The binder covers a surface of the bacterial UPF0235 protein KF871_15505 made of exposed loops, neighbouring strands and the edge of a helix. Lysines and arginines make much of this surface positively charged, while one loop offers a nonpolar patch of proline and valine. The binder is an antibody Fv, and residues are numbered sequentially along each chain. All structures and binding effects described here are computed estimates that experiments would have to confirm.

Target sequence: MDVLVKPNAKTSELSDNGDGTWTARIAAPPVDGKANEALIALVAKHFGCAKSRVTIKSGASGRRKRLVVEDGG

Starting binder: VH: EVQLVESGGGLVQPGGSLRLSCAASGYSFSDDRINWVRQAPGKGLEWMGWIDPDDGDTIYADSVKGRFTFSLDTSKSTAYLQMNSLRAEDTAVYYCARTGDFTYLDYWGQGTLVTVSS VL: DIQMTQSPSSLSASVGDRVTITCKASQNIDNVLAWYQQKPGKAPKALIYSASKLESGVPYRFSGSGSGTDFTLTISSLQPEDFATYYCQQSDSPLSTFGQGTKVEIK

Co-folded model of the target and the binder:
């Protein structure tokens, strides 16, 4: 899933844009470790899965990220 | 190419109002927050806040909260700064600037001058 | 609010000099700091982001370092086009702030 991250938001929210991309508003500073951890938690909560099923494949240091959510395999 | 162009600056009396425009082009307008930054003559940069064109959310610096309002016309890819109850200390060049992919202001407009004087 | 204090407020230097400008945050901002250059009558231009990463097209004589509260912009060999005012900016907080600026003038 391709995600555009917007840190320092008032609340955390994941939105499906309907075109294969997603927007993640993160109530966390734009510090890679903090923002990435919050993003993983938000995506895991949205899909009802463990955080270990969510991996950031690319864009770890930028706002544009590709994530993979593993099916219970 | 990404461009931001401010307009609407001019001379206004104390207590007056003025609306500035920031026309954006060359990128997907909803992707990036638009920041407003002002600079009084001979002084440093002052961050005023941002508006998110995707959902209209805003954050204001304390110095402008209450008197200034950010807004959008997404059909024109334009952000607005409405300034009310203007004071002499609001005299400044006003810039709009885009929050880039690495959370810094990567593109800036040329600025528009607002002079508040009797 | 996070206060950003730059030192010095101004300096005079000659072409070829090594120039060092510091920026101190009133609290930990990790590496969420950018440096900007502004020439008279022009908009600011980004030089450094994430404290130490060079913006595309910026000459290698510019470098940034630091984390936490203490940050440095260095110009290894000052050129005529580098006479400008330099600003740091933190964006760790939702309320972003600039330093007061450092004017670099020709000696």
């Amino acid at each position: 899933m391709d995600v555009l991250v917007k840190p320092n938001a008032k609340t955390s929210e994941l939105s499906d844009n309907g075109d294969g991309t997603w927007t993640a508003r993160i109530a966390a500073p734009p510090v890679d470790g903090k923002a990435n951890e919050a993003l993983i938690a938000l995506v895991a909560k949205h899909f009802g899965c463990a955080k270990s099923r969510v991996t950031i494949k690319s864009g770890a240091s930028g706002r544009r990220k590709r994530l993979v959510v593993e099916d219970g395999g | 190419e990404v461009q931001l162009v401010e307009s609407g600056g001019g001379l206004v009396q104390p207590g007056g109002s003025l609306r500035l425009s920031c026309a954006a082009s060359g990128y997907s307008f909803s992707d990036d927050r638009i920041n407003w930054v002002r600079q009084a003559p001979g002084k440093g940069l002052e961050w005023m806040g941002w508006i998110d064109p995707d959902d209209g959310d805003t954050i204001y610096a304390d110095s402008v909260k209450g008197r200034f309002t950010f807004s959008l016309d997404t059909s024109k890819s334009t952000a607005y700064l409405q300034m009310n109850s203007l004071r002499a200390e609001d005299t400044a060049v006003y810039y709009c600037a885009r929050t880039g992919d690495f959370t810094y202001l990567d593109y800036w407009g040329q600025g528009t001058l607002v002079t508040v004087s009797s | 609010d996070i206060q950003m204090t730059q030192s010095p407020s101004s300096l005079s230097a000659s072409v070829g000099d090594r120039v060092t400008i510091t920026c101190k945050a009133s609290q930990n901002i990790d590496n969420v700091l950018a440096w900007y250059q502004q020439k008279p009558g022009k908009a600011p231009k980004a030089l450094i982001y994430s404290a130490s990463k060079l913006e595309s097209g910026v000459p290698y004589r510019f470098s940034g370092s630091g984390s936490g509260t203490d940050f440095t912009l260095t110009i290894s060999s000052l050129q005529p086009e580098d006479f400008a005012t330099y600003y740091c900016q933190q964006s760790d907080s939702p309320l972003s702030t600039f330093g007061q600026g450092t004017k670099v003038e020709i000696k």

At the start, heavy chain aspartates form salt bridges with target K6, K10, R25, R63 and R64. The light chain meets target N8, P30, V31 and K34. Each design is built on and compared with the parent sequence, the best one found up to that point.

Binding is first evaluated for heavy D32E, which is predicted to hurt it. In the parent sequence, heavy D32 in CDR-H1 forms a salt bridge with target R63. With glutamate, the binder cannot be placed reliably on the target, so the new contacts are unknown. Since the charge is conserved, side chain length may matter here. The change is dropped.

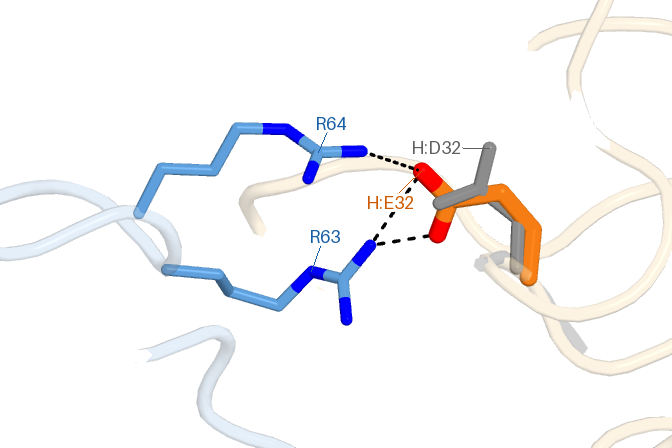
Heavy D32E is shown with target R63 and R64, with the old side chain in gray, the new one in orange and target residues in blue. Throughout, dashed lines are the polar contacts of just the one model drawn; the discussion ignores those that don't recur across predictions.

Heavy D32Y and light S91D, placed together in the parent sequence, seem unfavorable to predicted binding. The first removes the charge that pairs with target R63, and the second puts an acid at a CDR-L3 position that makes a backbone hydrogen bond to target N8. The modelled complex is again too uncertain to interpret, and neither change can be blamed alone. Both are discarded.

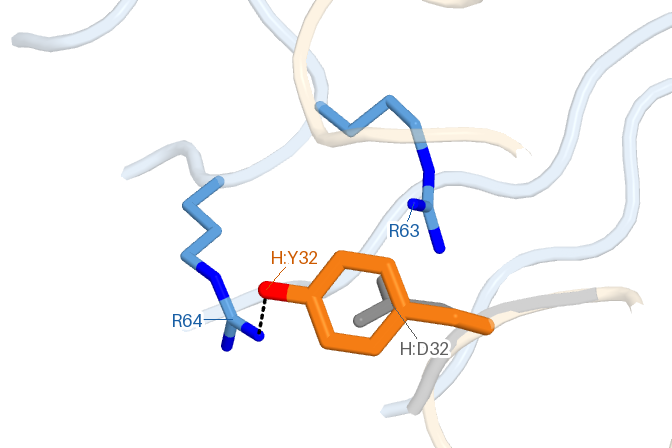
Heavy D32Y is shown with target R63 and R64.

Bearing the light S93R substitution, the binder is expected to bind the target with about the same strength. Serine and arginine at this CDR-L3 position both make a backbone hydrogen bond to target N8. The longer side chain finds no additional partner, which probably explains the lack of effect. The parent sequence keeps serine.

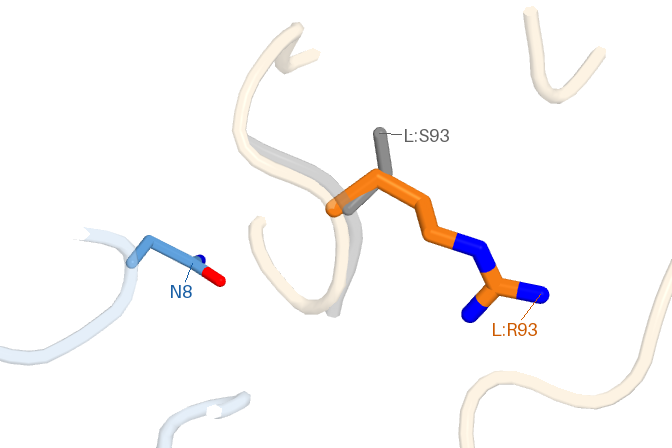
Light S93R is shown beside target N8.

When light S93D is introduced into the parent sequence, computed binding is left essentially unchanged. The aspartate only grazes target N8 and loses the hydrogen bond, while heavy T99 gains a backbone hydrogen bond to target R63. These shifts may offset each other. Light position 93 appears to tolerate either charge without benefiting, and serine stays.

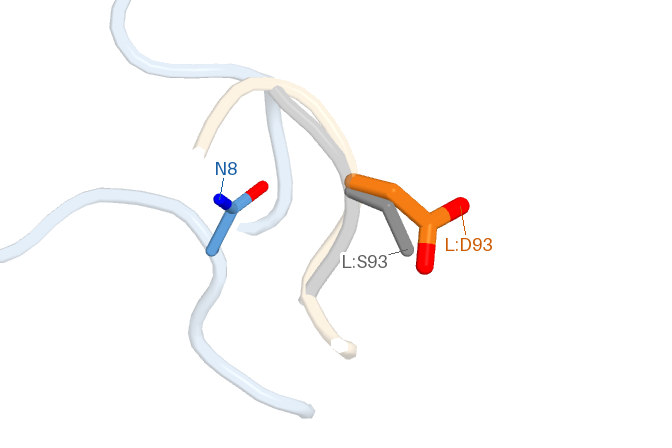
Light S93D is shown beside target N8.

The light D92R variant is predicted to bind the target far better and becomes the parent sequence. This CDR-L3 residue keeps its backbone hydrogen bond to target N8 and now also rests against target P29. The gain comes even though the arginine lies near the like charge of target K34, and light D30 loses its salt bridge to that lysine. A plausible reading is that covering the proline ring with a long side chain is worth more here than matching the target's charge.

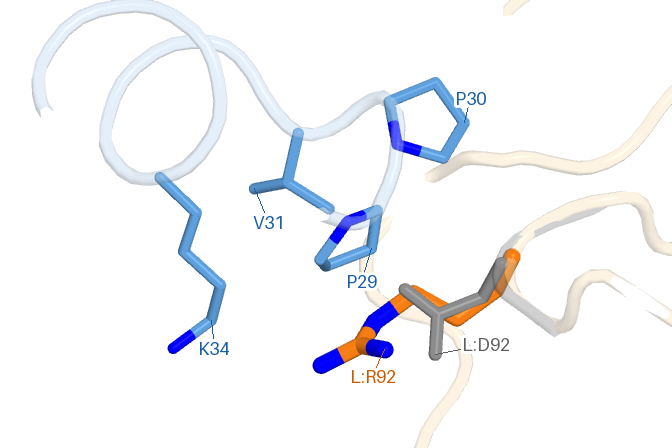
Light D92R is shown with target P29, P30, V31 and K34.

Binding is next evaluated for heavy D32Y with heavy G100D, a pair that hurts it in the model. The tyrosine exchanges the salt bridge to target R63 for a hydrogen bond to target R64. In CDR-H3, heavy G100 makes a backbone hydrogen bond to target R63, whereas the aspartate holds no lasting contact. Light R92 also loses its hydrogen bond to target N8. A looser hold on target R63 is a likely cause, although the two changes cannot be separated. Neither is kept.

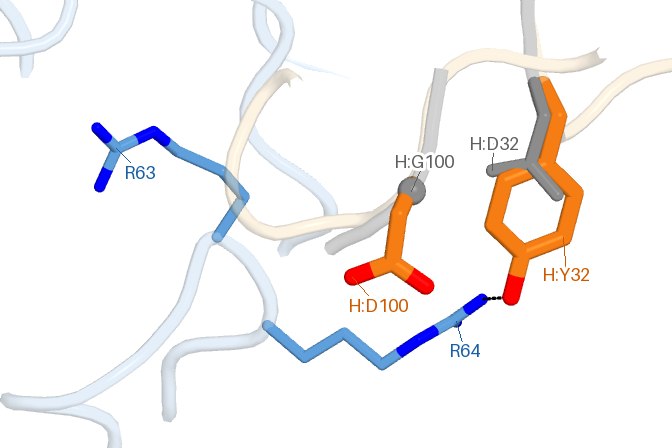
Heavy D32Y and heavy G100D are shown with target R63 and R64.

Light S91Y, when placed in the parent sequence, appears favorable to computed binding. Tyrosine makes the same backbone hydrogen bond to target N8 as serine, and the differences arise in CDR-H3. Heavy T99 gains a backbone hydrogen bond to target R63, and heavy T103 settles against target P7 and R63, while heavy D101 loses its salt bridge to target R63. The large ring may act indirectly, by nudging the neighbouring heavy loop into a closer fit. The change is carried forward alongside light D92R.

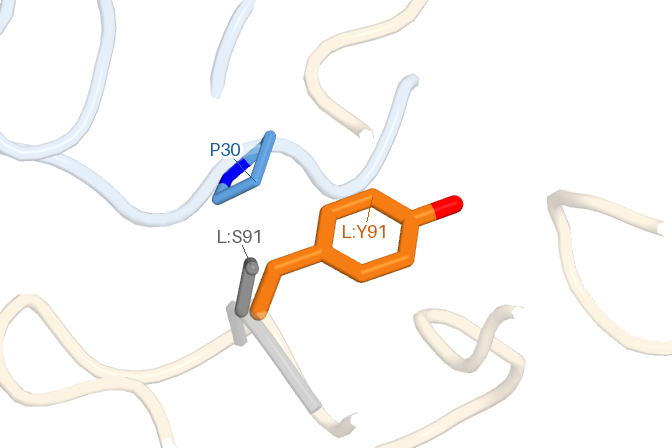
Light S91Y is shown with target P30.

With the heavy R33P substitution, the binder is predicted to bind far less strongly. Heavy R33 in CDR-H1 lies against target K6 and donates a hydrogen bond to the backbone of target P7. Proline does neither and merely brushes target R63. Light Y91 also loses its hydrogen bond to target N8, and a new salt bridge from heavy D54 to target K6 does not compensate. The missing arginine contacts probably account for much of the loss, and proline may also strain the loop. Arginine is retained.

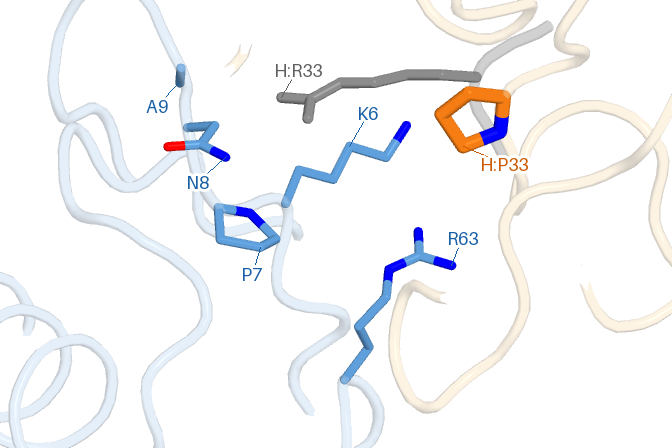
Heavy R33P is shown with target K6, P7, N8, A9 and R63.

When light V32D is introduced, modelled binding is greatly weakened. Both valine and aspartate at this CDR-L1 position touch target P30, but a carboxylate pressed against a proline ring is likely to shed water without gaining a polar partner. Elsewhere, light Y91 gains contact with target P30, while heavy T103 loses its packing against target P7 and R63. A contact can thus persist even when its chemistry appears poorly matched. Valine stays.

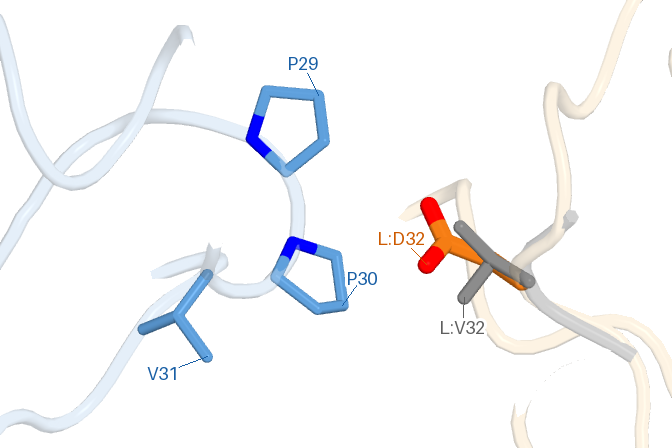
Light V32D is shown with target P29, P30 and V31.

The variant combining heavy D54W and heavy D101E is computed to bind better, and both changes enter the parent sequence. In CDR-H2, tryptophan gives up a salt bridge to target R25 but spreads over target S15, T23 and R25, with a hydrogen bond to the threonine. Heavy D55 stops packing against target R25 but still pairs with its charge. In CDR-H3, glutamate preserves the main chain hydrogen bond with target R63 and the salt bridge to target R64. It also lies along target G62, R63 and R64 and adds hydrogen bonds to the backbone of both arginines. The broad ring and the longer acid could each contribute, but neither is tested alone.

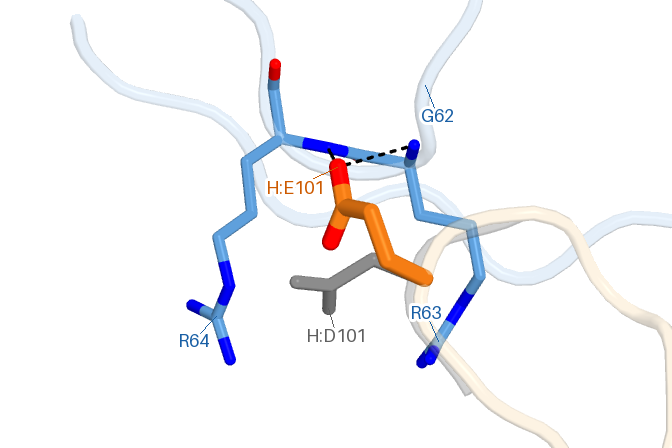
Heavy D101E is shown with target G62, R63 and R64.

Evaluated in this parent sequence, heavy R33I hurts predicted binding severely. Isoleucine makes no stable contact with the target, so the packing against target K6 and the hydrogen bond to target P7 both disappear. Heavy D52 gains a salt bridge to target R25 without making up the deficit. A short, branched hydrocarbon apparently cannot replace the reach and polar tip of arginine. The change is rejected.

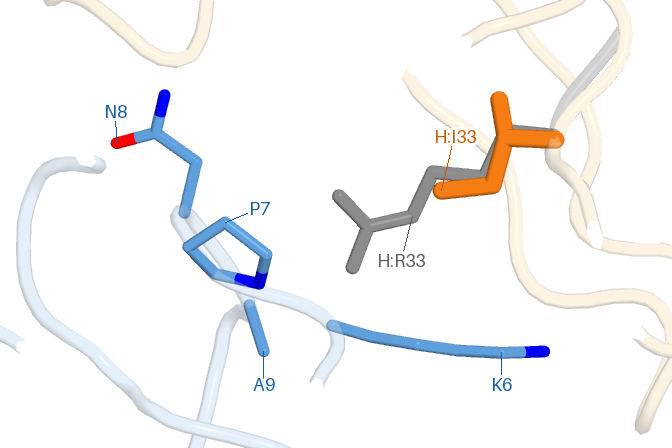
Heavy R33I is shown with target K6, P7, N8 and A9.

Light R92F seems inconsequential for modelled binding. Phenylalanine keeps the backbone hydrogen bond to target N8 and the contact with target P29, and extends to target V31. The like charge near target K34 is gone, and light D30 regains its salt bridge to that lysine, yet there is no net benefit. The similar showing of arginine and phenylalanine suggests that their advantage over aspartate lies in reaching target P29 and needs no positive charge. The parent sequence keeps arginine.

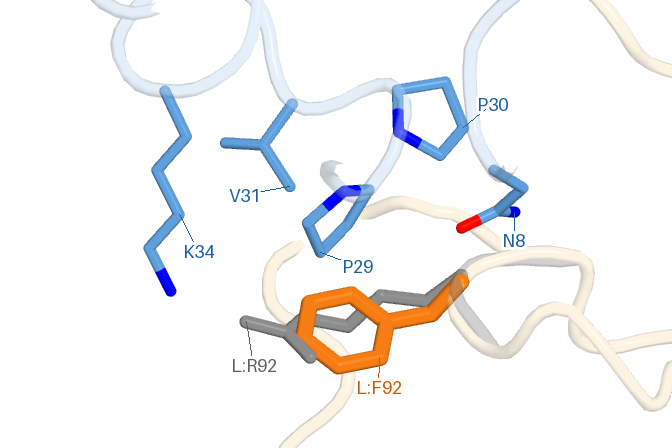
Light R92F is shown with target N8, P29, P30, V31 and K34.

Bearing light D30I, the binder is expected to bind less strongly. The aspartate in CDR-L1 touches target V31, whereas isoleucine touches both target V31 and K34. Light Y91 also gains contact with target P30, and light R92 no longer sits close to the charge of target K34. These contacts do not explain the decline. The acid may help to balance nearby positive charges even without a salt bridge, and it is retained.

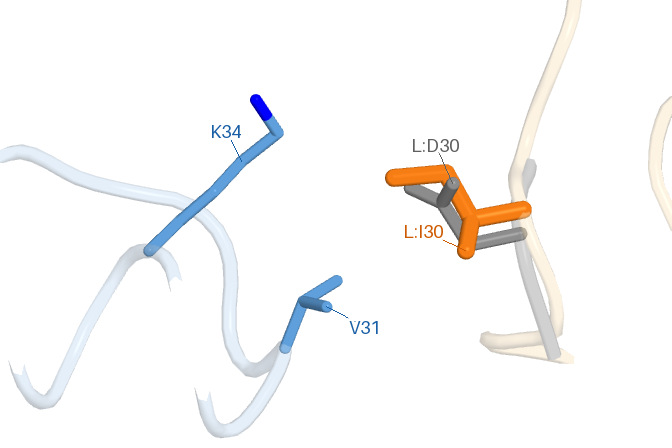
Light D30I is shown with target V31 and K34.

When heavy R33T and light K53R are introduced together, predicted binding is sharply weakened. Threonine loses the contacts with target K6 and P7 and forms no persistent replacement. In CDR-L2, light K53 only skims target S61, and arginine there finds no steady partner. The heavy change is the likelier cause, given the other substitutions at that position, but this design does not isolate it. Both are dropped.

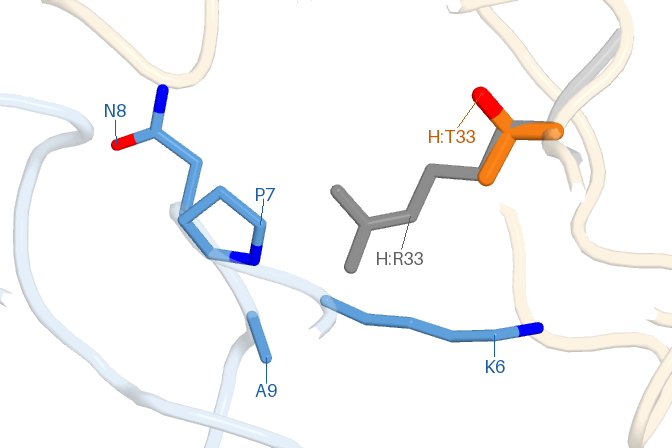
Heavy R33T is shown with target K6, P7, N8 and A9.

The heavy R33K variant is computed to bind far worse and is set aside. Lysine preserves the positive charge and the hydrogen bond to the backbone of target P7, but it no longer lies against target K6. Every replacement tried here loses that packing, which suggests that the length and flat guanidinium group of arginine provide a fit that charge and a hydrogen bond alone cannot.

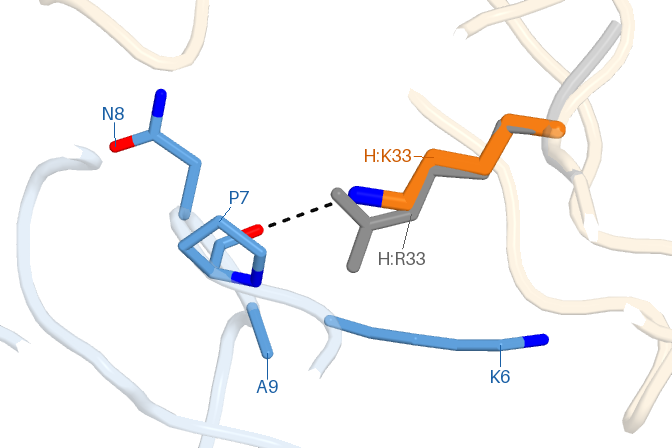
Heavy R33K is shown with target K6, P7, N8 and A9.

The best design overall carries heavy D54W, heavy D101E, light S91Y and light D92R. It is predicted to bind far better than the starting binder, and its interface is modelled with confidence.

Final binder: VH: EVQLVESGGGLVQPGGSLRLSCAASGYSFSDDRINWVRQAPGKGLEWMGWIDPWDGDTIYADSVKGRFTFSLDTSKSTAYLQMNSLRAEDTAVYYCARTGEFTYLDYWGQGTLVTVSS VL: DIQMTQSPSSLSASVGDRVTITCKASQNIDNVLAWYQQKPGKAPKALIYSASKLESGVPYRFSGSGSGTDFTLTISSLQPEDFATYYCQQYRSPLSTFGQGTKVEIK

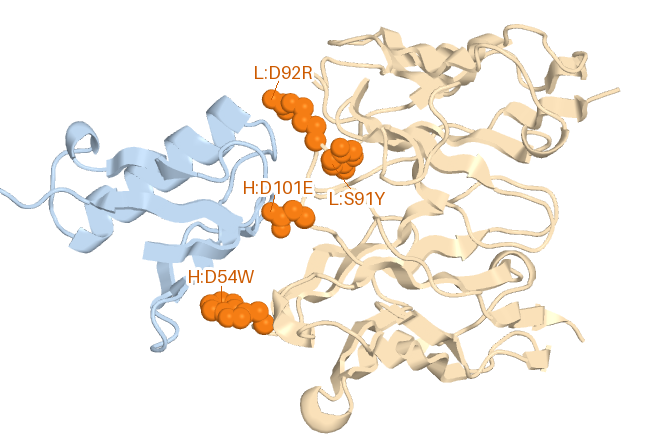
The whole final complex is shown with the target in pale blue, the binder in pale orange and the side chains that differ from the start as orange spheres.

Against this target, the predictions favor a binder that combines well placed acids with close packing. Heavy position 33 calls for arginine against target K6 and P7. Aspartates at heavy 31, 32, 52, 55 and 57 pair with the target's basic side chains, while CDR-H3 follows target S61 to R64. Tryptophan at heavy 54 and glutamate at heavy 101 are favored as a pair. In the light chain, the preferences are tyrosine at 91, a large side chain such as arginine or phenylalanine at 92 to cover target P29, nonpolar valine at 32 against target P30, and aspartate at 30. Light 93 is permissive.

The predictions argue against replacing heavy R33 or heavy D32, even with a residue of the same charge, and against exchanging light D30 for isoleucine. They also discourage adding acids simply because the target is basic: at light 32 and 92, beside the target's proline patch, aspartate is expected to bind far worse than side chains with more nonpolar surface.